We start with the two sequences, then look at the site.

The target, molybdenum cofactor biosynthesis protein MoaE from a Vulcanimicrobiota bacterium: MNSVLELVDIVYEPIDPGRLEATRRPCDGAAVTFFGRVRGYADDARSIAALSYESYEPMARAELGAIAREARERYGDVNVAIVHRVGDVLPGEISVGIVVSAAHRAAAFDACRYAIEEVKRRAPIWKKERYADGASAWKENSAP

The starting binder, a nanobody numbered sequentially along the chain shown: EVQLVESGGGLVQAGGSLRLSCVASGITISGHALAWYRQPPGNERDWVATIVVSRTFYADSVKGRFTVSRDNAKNTLYLQMNSLEPEDTATYYCWDFDAKIWGQGTLVTVSS

Computed backbone of the complex, before any changes:
């Protein structure tokens, strides 16, 4: 018998990979992990001091929950954990973590890909890049 | 002096439309992230919509009825409100995420 250990959250503190990993179920033989990390340099090579994430958190949590539910509807018996950090996130730190676990690898990969693409497309989370020179710019999510 | 000034509020019957404007002065809003909030009588200020770069986000309660937009040349943020309901009655405020300032508000009253 499989229980669902859904975890969706918006946090201000560094994302703990162990919290995400703890959602794996005894029946899950495969897990796929995605971490979005803040890069040290922007696409134009400017040095990044931080990314500042803003969100309307109640709706962001609701969208993350909906995405996790959709992944289970589409890909079967998968367990999906999604945590997004908001506030200031430093280079190298995790801004979004996703762990999908399942009996077998195909469902885990497919559900994880679905989850991250939908988070980027739908969640009311927006980010400002702050550069070492003091400049800043709001950025859209990158193409897949 | 840096300020945001909302206008376009008023009394409208349910089902009607209004367009709100938020004009910035003392700053240029091009490149800023901007939002509309509303405060119903006797309640806390609630998020309505955000525009950042080319992306827009809407609260579930207004999705499909309200449209946020901007005109950088006029230094103005807009909220087009269609299919208004009595529950939309509130003072509407604009917010600039970069400057971290609120406007003074414009009252919208939707009567049945």
């Amino acid at each position: 018998m499989n229980s669902v250990l859904e975890l969706v959250d918006i946090v201000y503190e560094p994302i703990d990979p162990g919290r995400l990993e703890a959602t794996r179920r005894p029946c899950d033989g495969a897990a796929v992990t995605f971490f979005g990390r803040v890069r040290g340099y922007a696409d134009d090579a400017r040095s990044i001091a931080a990314l500042s994430y803003e969100s309307y958190e109640p709706m962001a949590r609701a969208e993350l929950g909906a995405i996790a539910r959709e992944a289970r509807e589409r890909y079967g018996d998968v367990n999906v954990a999604i945590v997004h950090r908001v506030g200031d996130v430093l280079p190298g730190e995790i801004s979004v973590g996703i762990v999908v676990s399942a009996a077998h690898r195909a469902a885990a990969f497919d559900a994880c890909r679905y989850a991250i693409e939908e988070v980027k497309r739908r969640a009311p989370i927006w980010k400002k890049e702050r550069y070492a020179d003091g400049a800043s710019a709001w950025k859209e999510n990158s193409a897949p | 002096e840096v300020q945001l000034v909302e206008s376009g509020g008023g009394l409208v019957q349910a089902g009607g439309s209004l367009r709100l404007s938020c004009v910035a002065s003392g700053i240029t809003i091009s490149g800023h992230a901007l939002a509309w909030y509303r405060q119903p009588p006797g309640n806390e200020r609630d998020w309505v919509a955000t525009i950042v770069v080319s992306r827009t986000f809407y609260a579930d309660s207004v999705k499909g009825r309200f449209t946020v937009s901007r005109d950088n040349a006029k230094n103005t943020l807009y909220l087009q409100m269609n299919s208004l309901e009595p529950e939309d009655t509130a003072t509407y405020y604009c917010w600039d995420f970069d400057a971290k300032i609120w406007g003074q508000g414009t009252l919208v009253t939707v009567s049945s």

MoaE is the large subunit of molybdopterin synthase. The patch we care about is built around two tryptophans on its strands, Trp126 and Trp138, with the charged Glu54 and Lys128 beside them. Loops add Tyr56, Ala123, Pro124, Lys139 and Glu140, and helices add Met59, Arg121 and Arg122. So the surface is greasy and aromatic in the middle, with charges and exposed backbone around it.

The starting nanobody covers it with all three loops. In the second loop, Thr50, Val52 and Phe57 lie against Trp126, while Ser54 hydrogen-bonds to Glu140. In the third, Asp98 forms a salt bridge with Lys128. Behind the loops, framework Trp47 rests on Tyr56, Met59 and Trp126. Structures and verdicts alike are computed, resting on a modelled score for the interface, and nothing here has been measured.

Trial 1 makes two mutations: alanine 33 to tyrosine in the first loop, and phenylalanine 97 to valine in the third. Ala33 is a small contact on the target's Trp138; Phe97 covers Glu54, Trp126 and Trp138. The predicted effect is strongly negative, and the starting design remains the running best. The model finds no placement it trusts for either new residue. One plausible reason is size: a bulky ring arrives at 33 just as a broad one leaves 97, though the pair can't be separated.

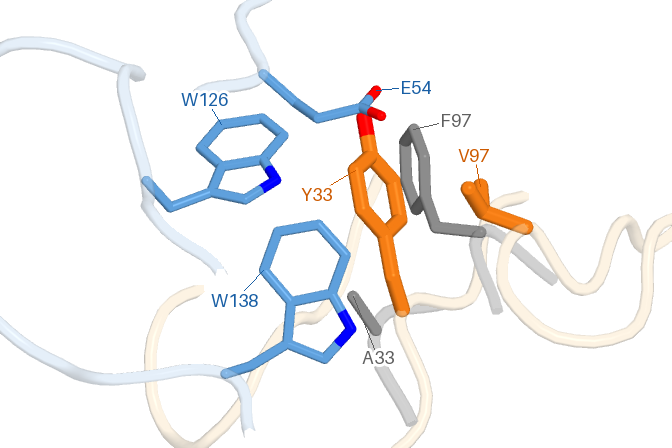
Alanine 33 to tyrosine and phenylalanine 97 to valine near the target's Glu54, Trp126 and Trp138, with old side chains gray, new ones orange and target residues blue. In every panel, a dashed line is a polar contact in that particular model; a bond that most other predictions lack is treated as absent in the text.

Trial 2 stays in the second loop, with arginine 55 to lysine and phenylalanine 57 to tyrosine. Arg55 reaches the backbone of the target's Arg121 and lies along Glu140; Phe57 sits against Ala123, Pro124 and Trp126. Predicted binding is stronger, so both mutations are carried forward. Lys55 keeps the hydrogen bond to Arg121's backbone, and its own backbone now bonds to Glu140. Tyr57 still covers Pro124 and Trp126. The likely thread is conservation: the positive charge and the aromatic ring both survive. Which mutation helps more is unknown.

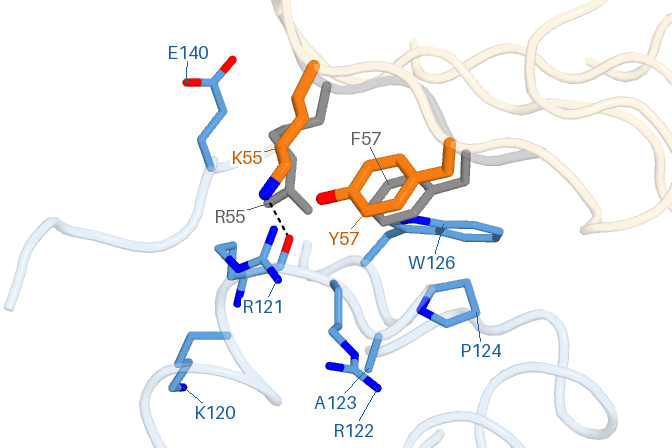
Arginine 55 to lysine and phenylalanine 57 to tyrosine, with the target's Arg121, Pro124, Trp126 and Glu140 among the residues drawn.

Trial 3 combines tyrosine 57 to threonine, alanine 59 to valine, and aspartate 98 to glutamate. Tyr57 covers Pro124 and Trp126, Ala59 only grazes Met59, and Asp98 pairs with Lys128 while also bonding to and lying against Trp138. The calculation disfavors this trio heavily, and the running best is unchanged. Thr57 hardly meets Trp126. Val59 does gain Met59, and Glu98 keeps its salt bridge and hydrogen bond but no longer lies against Trp138. Lost aromatic cover at 57 is a reasonable suspect, but glutamate's extra length may matter too.

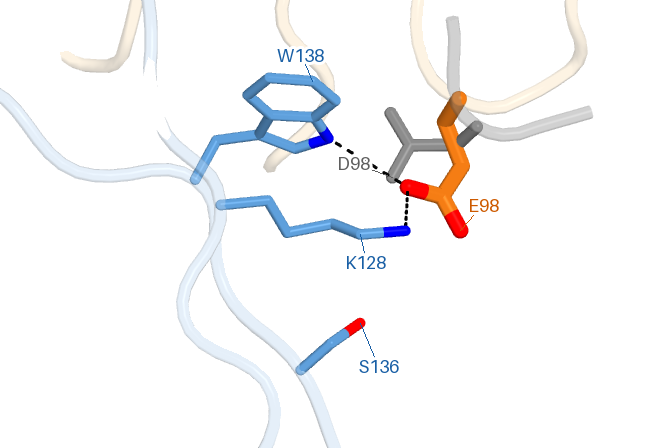
Aspartate 98 to glutamate, beside the target's Lys128, Ser136 and Trp138.

Trial 4 turns to the first loop: glycine 31 to threonine and alanine 33 to leucine. Gly31 sits at the edge of Trp138, and Ala33 makes its small contact on the same ring. This pair is expected to enhance affinity, and it joins the running best. Leu33 now spans Glu54, Trp126 and Trp138, while Thr31 stays peripheral. Some neighbors, Val52, Val53 and Phe97, give up contact with Trp138 in exchange. A larger greasy side chain at 33 probably suits the two tryptophans, although threonine 31 came along with it.

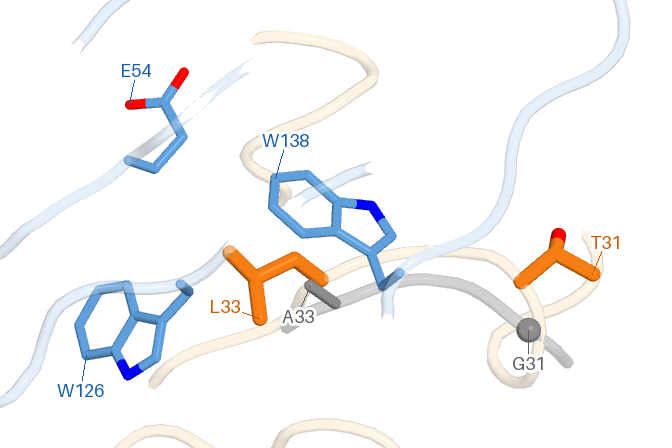
Glycine 31 to threonine and alanine 33 to leucine, facing the target's Glu54, Trp126 and Trp138.

Trial 5 asks about two subtle changes, leucine 33 to isoleucine and tyrosine 57 to phenylalanine. Leu33 spans Glu54 and both tryptophans; Tyr57 covers Ala123, Pro124 and Trp126. Together they are predicted to destabilize the complex badly, and neither is kept. Neither residue has a trustworthy modelled position, so the contacts can't explain the size of the drop. Isoleucine is as greasy as leucine but branches differently, and phenylalanine lacks tyrosine's hydroxyl; either difference could contribute.

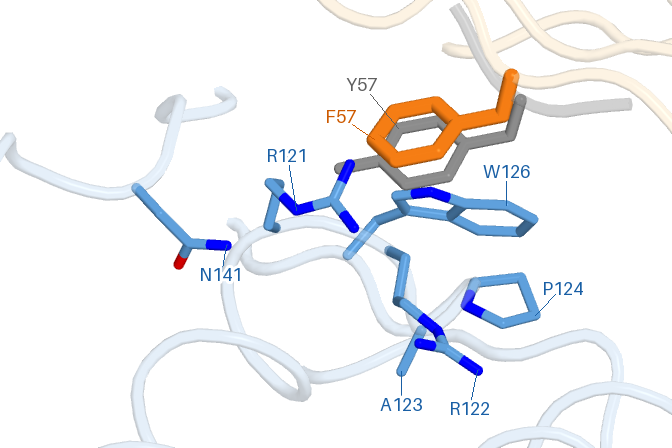
Tyrosine 57 to phenylalanine, with the target's Ala123, Pro124 and Trp126 among the residues drawn.

Trial 6 trims two side chains: leucine 33 to valine and lysine 55 to glycine. Leu33 bridges the tryptophans, and Lys55 holds Arg121's backbone and Glu140. Predicted binding is far weaker, and the running best stands. The model offers no reliable pose. The simplest inference is lost reach, since valine is shorter than leucine and glycine has no side chain to bond to Arg121's backbone.

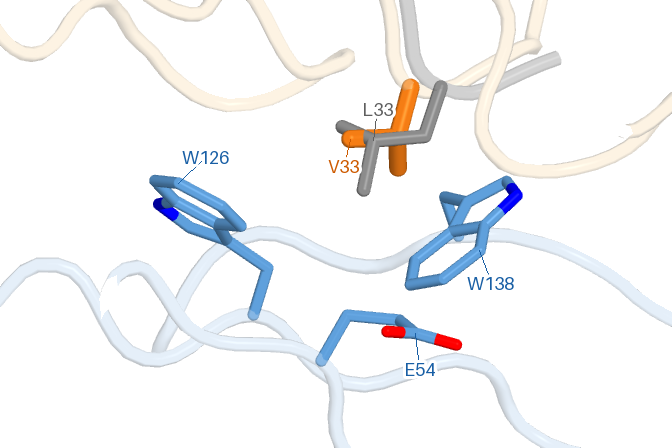
Leucine 33 to valine, laid onto the earlier design's pose, near the target's Glu54, Trp126 and Trp138.

Trial 7 goes the other way in size, with valine 52 to tyrosine and lysine 55 to tryptophan. Val52 lies against Trp126; Lys55 has the same bonds as before. The result is a large predicted loss, and both mutations are dropped. Again no dependable placement emerges. Two big rings may crowd this stretch of loop, and tryptophan also removes lysine's positive charge near Glu140.

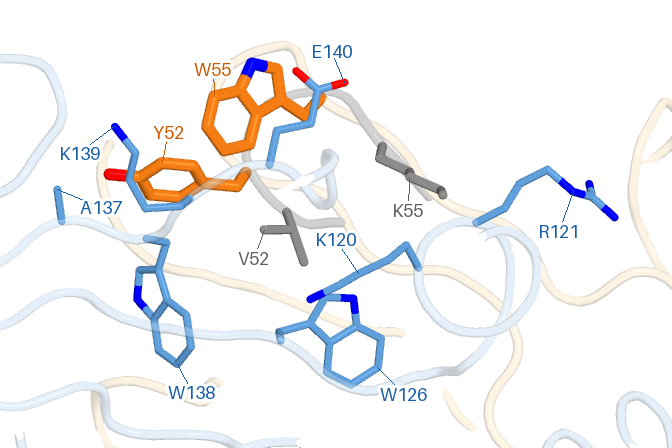
Valine 52 to tyrosine and lysine 55 to tryptophan, with the target's Arg121, Trp126, Trp138 and Glu140 among the residues drawn.

Trial 8 brings three mutations: tyrosine 57 to tryptophan, tyrosine 58 to leucine, and aspartate 98 to leucine. Tyr57 covers the Pro124 and Trp126 area, Tyr58 just reaches Met59, and Asp98 pairs with Lys128. The calculation strongly disfavors the set, so the running best holds. No new contacts can be read with confidence. The clearest chemical cost is at 98, where leucine cannot form a salt bridge with the target's lysine.

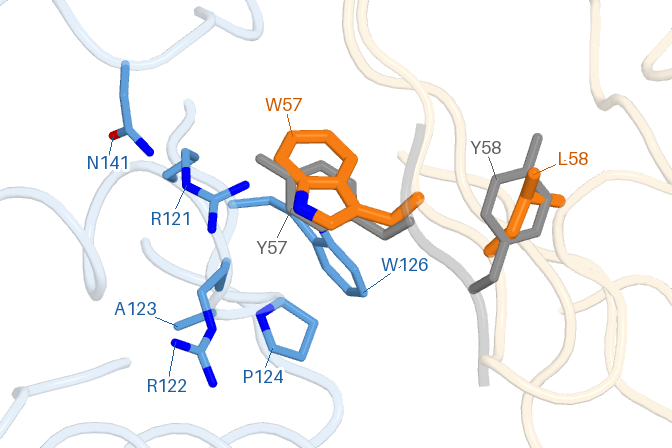
Tyrosine 57 to tryptophan and tyrosine 58 to leucine, with the target's Ala123, Pro124 and Trp126 among the residues drawn.

Trial 9 has three as well: valine 52 to asparagine, tyrosine 58 to phenylalanine, and phenylalanine 97 to tyrosine. Val52 rests on Trp126, Tyr58 skims Met59, and Phe97 covers Glu54 and Trp126. The predicted effect is positive, and all three enter the running best. Asn52 keeps Trp126 and adds a hydrogen bond to the backbone of Lys139. Tyr97 holds the contacts of Phe97, Phe58 remains marginal, and Val53 regains Trp138. The new polar bond from 52 is the most visible gain, but credit stays shared.

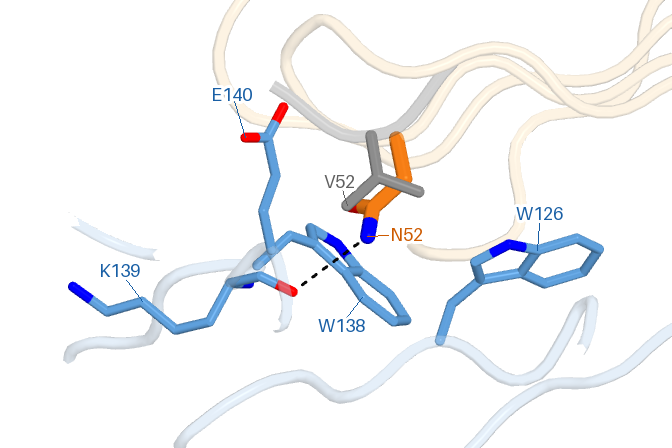
Valine 52 to asparagine, near the target's Trp126, Trp138, Lys139 and Glu140.

Trial 10 revisits the same three positions: asparagine 52 to threonine, phenylalanine 58 to methionine, and tyrosine 97 to threonine. Asn52 bonds to Lys139's backbone, Phe58 brushes Met59, and Tyr97 covers Glu54 and Trp126. This version is predicted to destabilize the complex by a wide margin, and it is set aside. Thr52 bonds to Glu140 instead, and Thr97 touches Glu54 and Trp138 but leaves Trp126. Leu33 and Val53 also lose contacts. Replacing the ring at 97 with a small side chain likely opens a gap over Trp126.

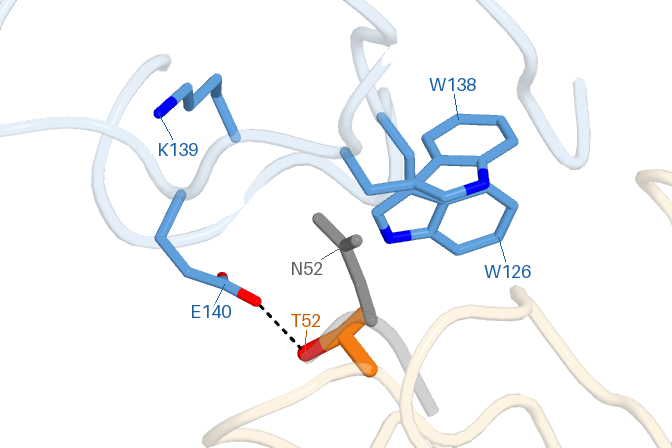
Asparagine 52 to threonine, near the target's Trp126, Trp138, Lys139 and Glu140.

Trial 11 pairs leucine 33 to isoleucine with threonine 50 to serine. Leu33 bridges Glu54 and the tryptophans, and Thr50 sits on Trp126. Affinity is expected to be greatly reduced, and the running best is untouched. There is no settled pose to interpret. Serine lacks threonine's methyl group, so some greasy contact with Trp126 may go, but such small changes don't obviously account for so large a fall.

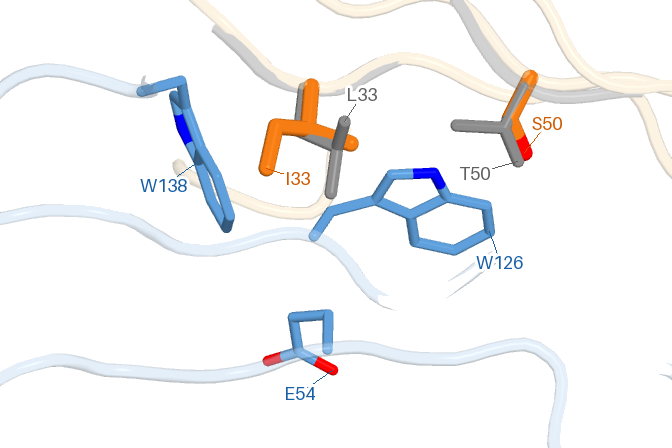
Leucine 33 to isoleucine and threonine 50 to serine, laid onto the earlier design's pose, near the target's Glu54, Trp126 and Trp138.

Trial 12 tries threonine 31 to tyrosine and tyrosine 57 to arginine. Thr31 is at the margin of Trp138, while Tyr57 covers Pro124 and Trp126. Predicted binding is much weaker, and neither mutation survives. The model can't place them reliably. Arginine at 57 puts a positive charge in a region that already holds the target's Arg121 and Arg122, which may well be unwelcome.

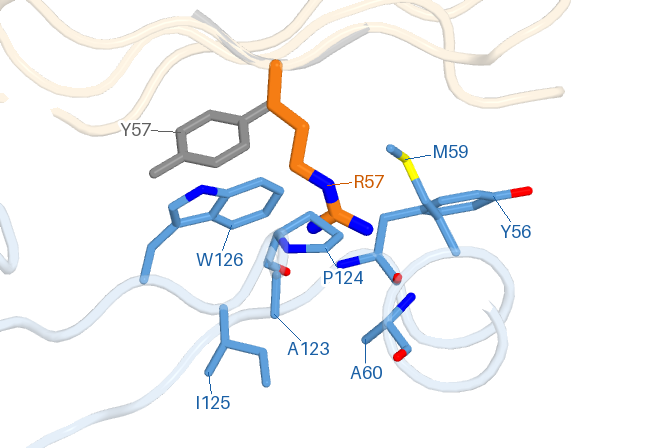
Tyrosine 57 to arginine, laid onto the earlier design's pose, with the target's Tyr56, Met59, Pro124 and Trp126 among the residues drawn.

Trial 13 combines tyrosine 57 to valine, tyrosine 97 to phenylalanine, and lysine 100 to methionine. Tyr57 and Tyr97 both lie against Trp126, and Lys100 forms a salt bridge with the target's Glu54. The verdict is sharply negative, leaving the running best in place. No new pose is dependable. Methionine carries no charge to answer Glu54, and valine gives up the ring at 57; either could weigh more than the lost hydroxyl at 97.

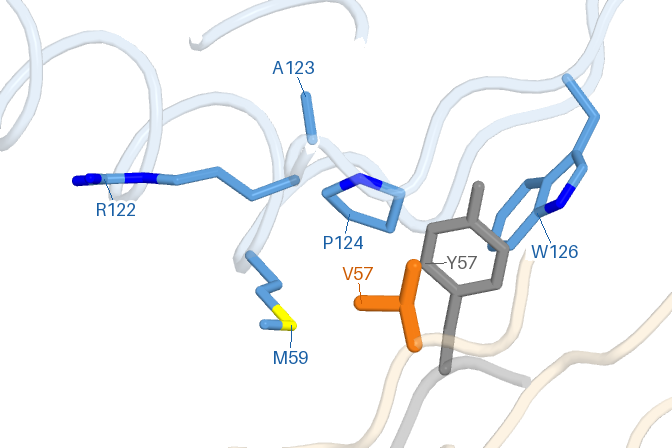
Tyrosine 57 to valine, with the target's Met59, Arg122, Ala123, Pro124 and Trp126.

Trial 14 joins leucine 33 to phenylalanine with serine 54 to isoleucine. Leu33 spans the two tryptophans, and Ser54 bonds to Glu140 through both its side chain and its backbone. The calculation disfavors the pair by a large margin, and the running best remains. Contacts can't be assigned with confidence. Isoleucine's side chain cannot hydrogen-bond to Glu140, and that is the plainest loss, with phenylalanine's bulk a second possibility.

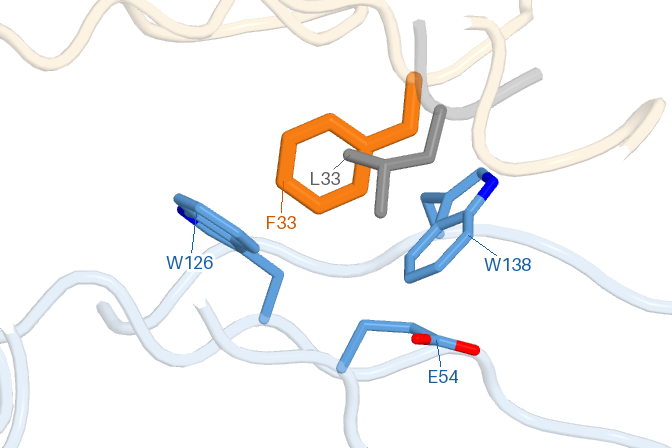
Leucine 33 to phenylalanine, near the target's Glu54, Trp126 and Trp138.

Trial 15 changes asparagine 52 to leucine, lysine 55 to tyrosine, and tyrosine 57 to methionine. Asn52 holds Lys139's backbone and Trp126, Lys55 holds Arg121's backbone, and Tyr57 covers Pro124 and Trp126. The complex is predicted to be far less stable, and the three are discarded. Tyr55 gains contact with Trp126 and Glu140, but Leu52 moves to Trp138 and Met57 to Ala123 and Pro124. The side-chain bonds to the backbones of Lys139 and Arg121 are gone, a likely part of the cost.

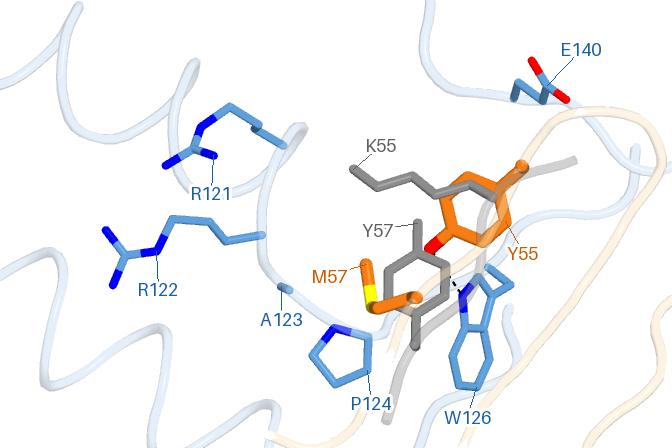
Lysine 55 to tyrosine and tyrosine 57 to methionine, with the target's Arg121, Pro124, Trp126 and Glu140 among the residues drawn.

That was the last trial, so the overall best is the design from trial 9. It carries seven mutations from the start, at 31, 33, 52, 55, 57, 58 and 97, and its predicted binding is far stronger than the starting design's.

The final binder: EVQLVESGGGLVQAGGSLRLSCVASGITISTHLLAWYRQPPGNERDWVATINVSKTYFADSVKGRFTVSRDNAKNTLYLQMNSLEPEDTATYYCWDYDAKIWGQGTLVTVSS

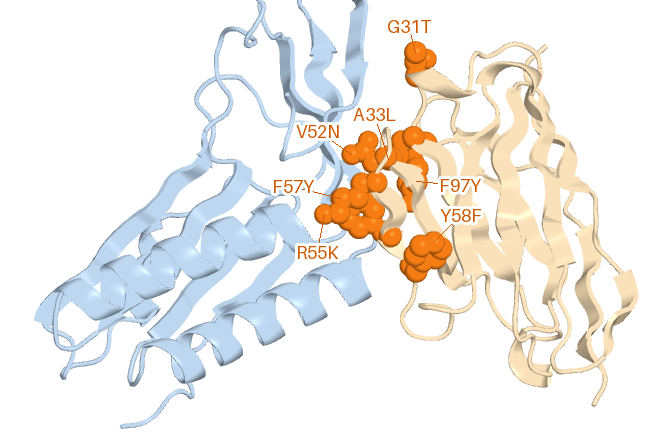
The whole final complex, target pale blue and binder pale orange, with the side chains that differ from the start as orange spheres.

So what does this target want, as far as the predictions go? Over Trp126 and Trp138, they favor leucine at 33; tyrosine, phenylalanine, valine and isoleucine all sit in losing sets, though never alone. At 57 they favor tyrosine, and seven replacements fail in company. Position 97 seems to want an aromatic ring: both phenylalanine and tyrosine appear in favored designs, while valine and threonine do not.

Around that core, the predictions favor polar side chains that reach the target's backbone: asparagine at 52 for Lys139, and lysine at 55 for Arg121. Serine 54 suits Glu140. Charges should be matched, with aspartate 98 facing Lys128 and lysine 100 facing Glu54. Even glutamate at 98 falls in a losing set, so charge alone may not be enough.

What to avoid, then, is shrinking the side chains over the tryptophans, swapping the polar or charged contacts for greasy ones, or adding bulk at 52 and 55. Since every trial mixes mutations, these remain leanings to test one at a time.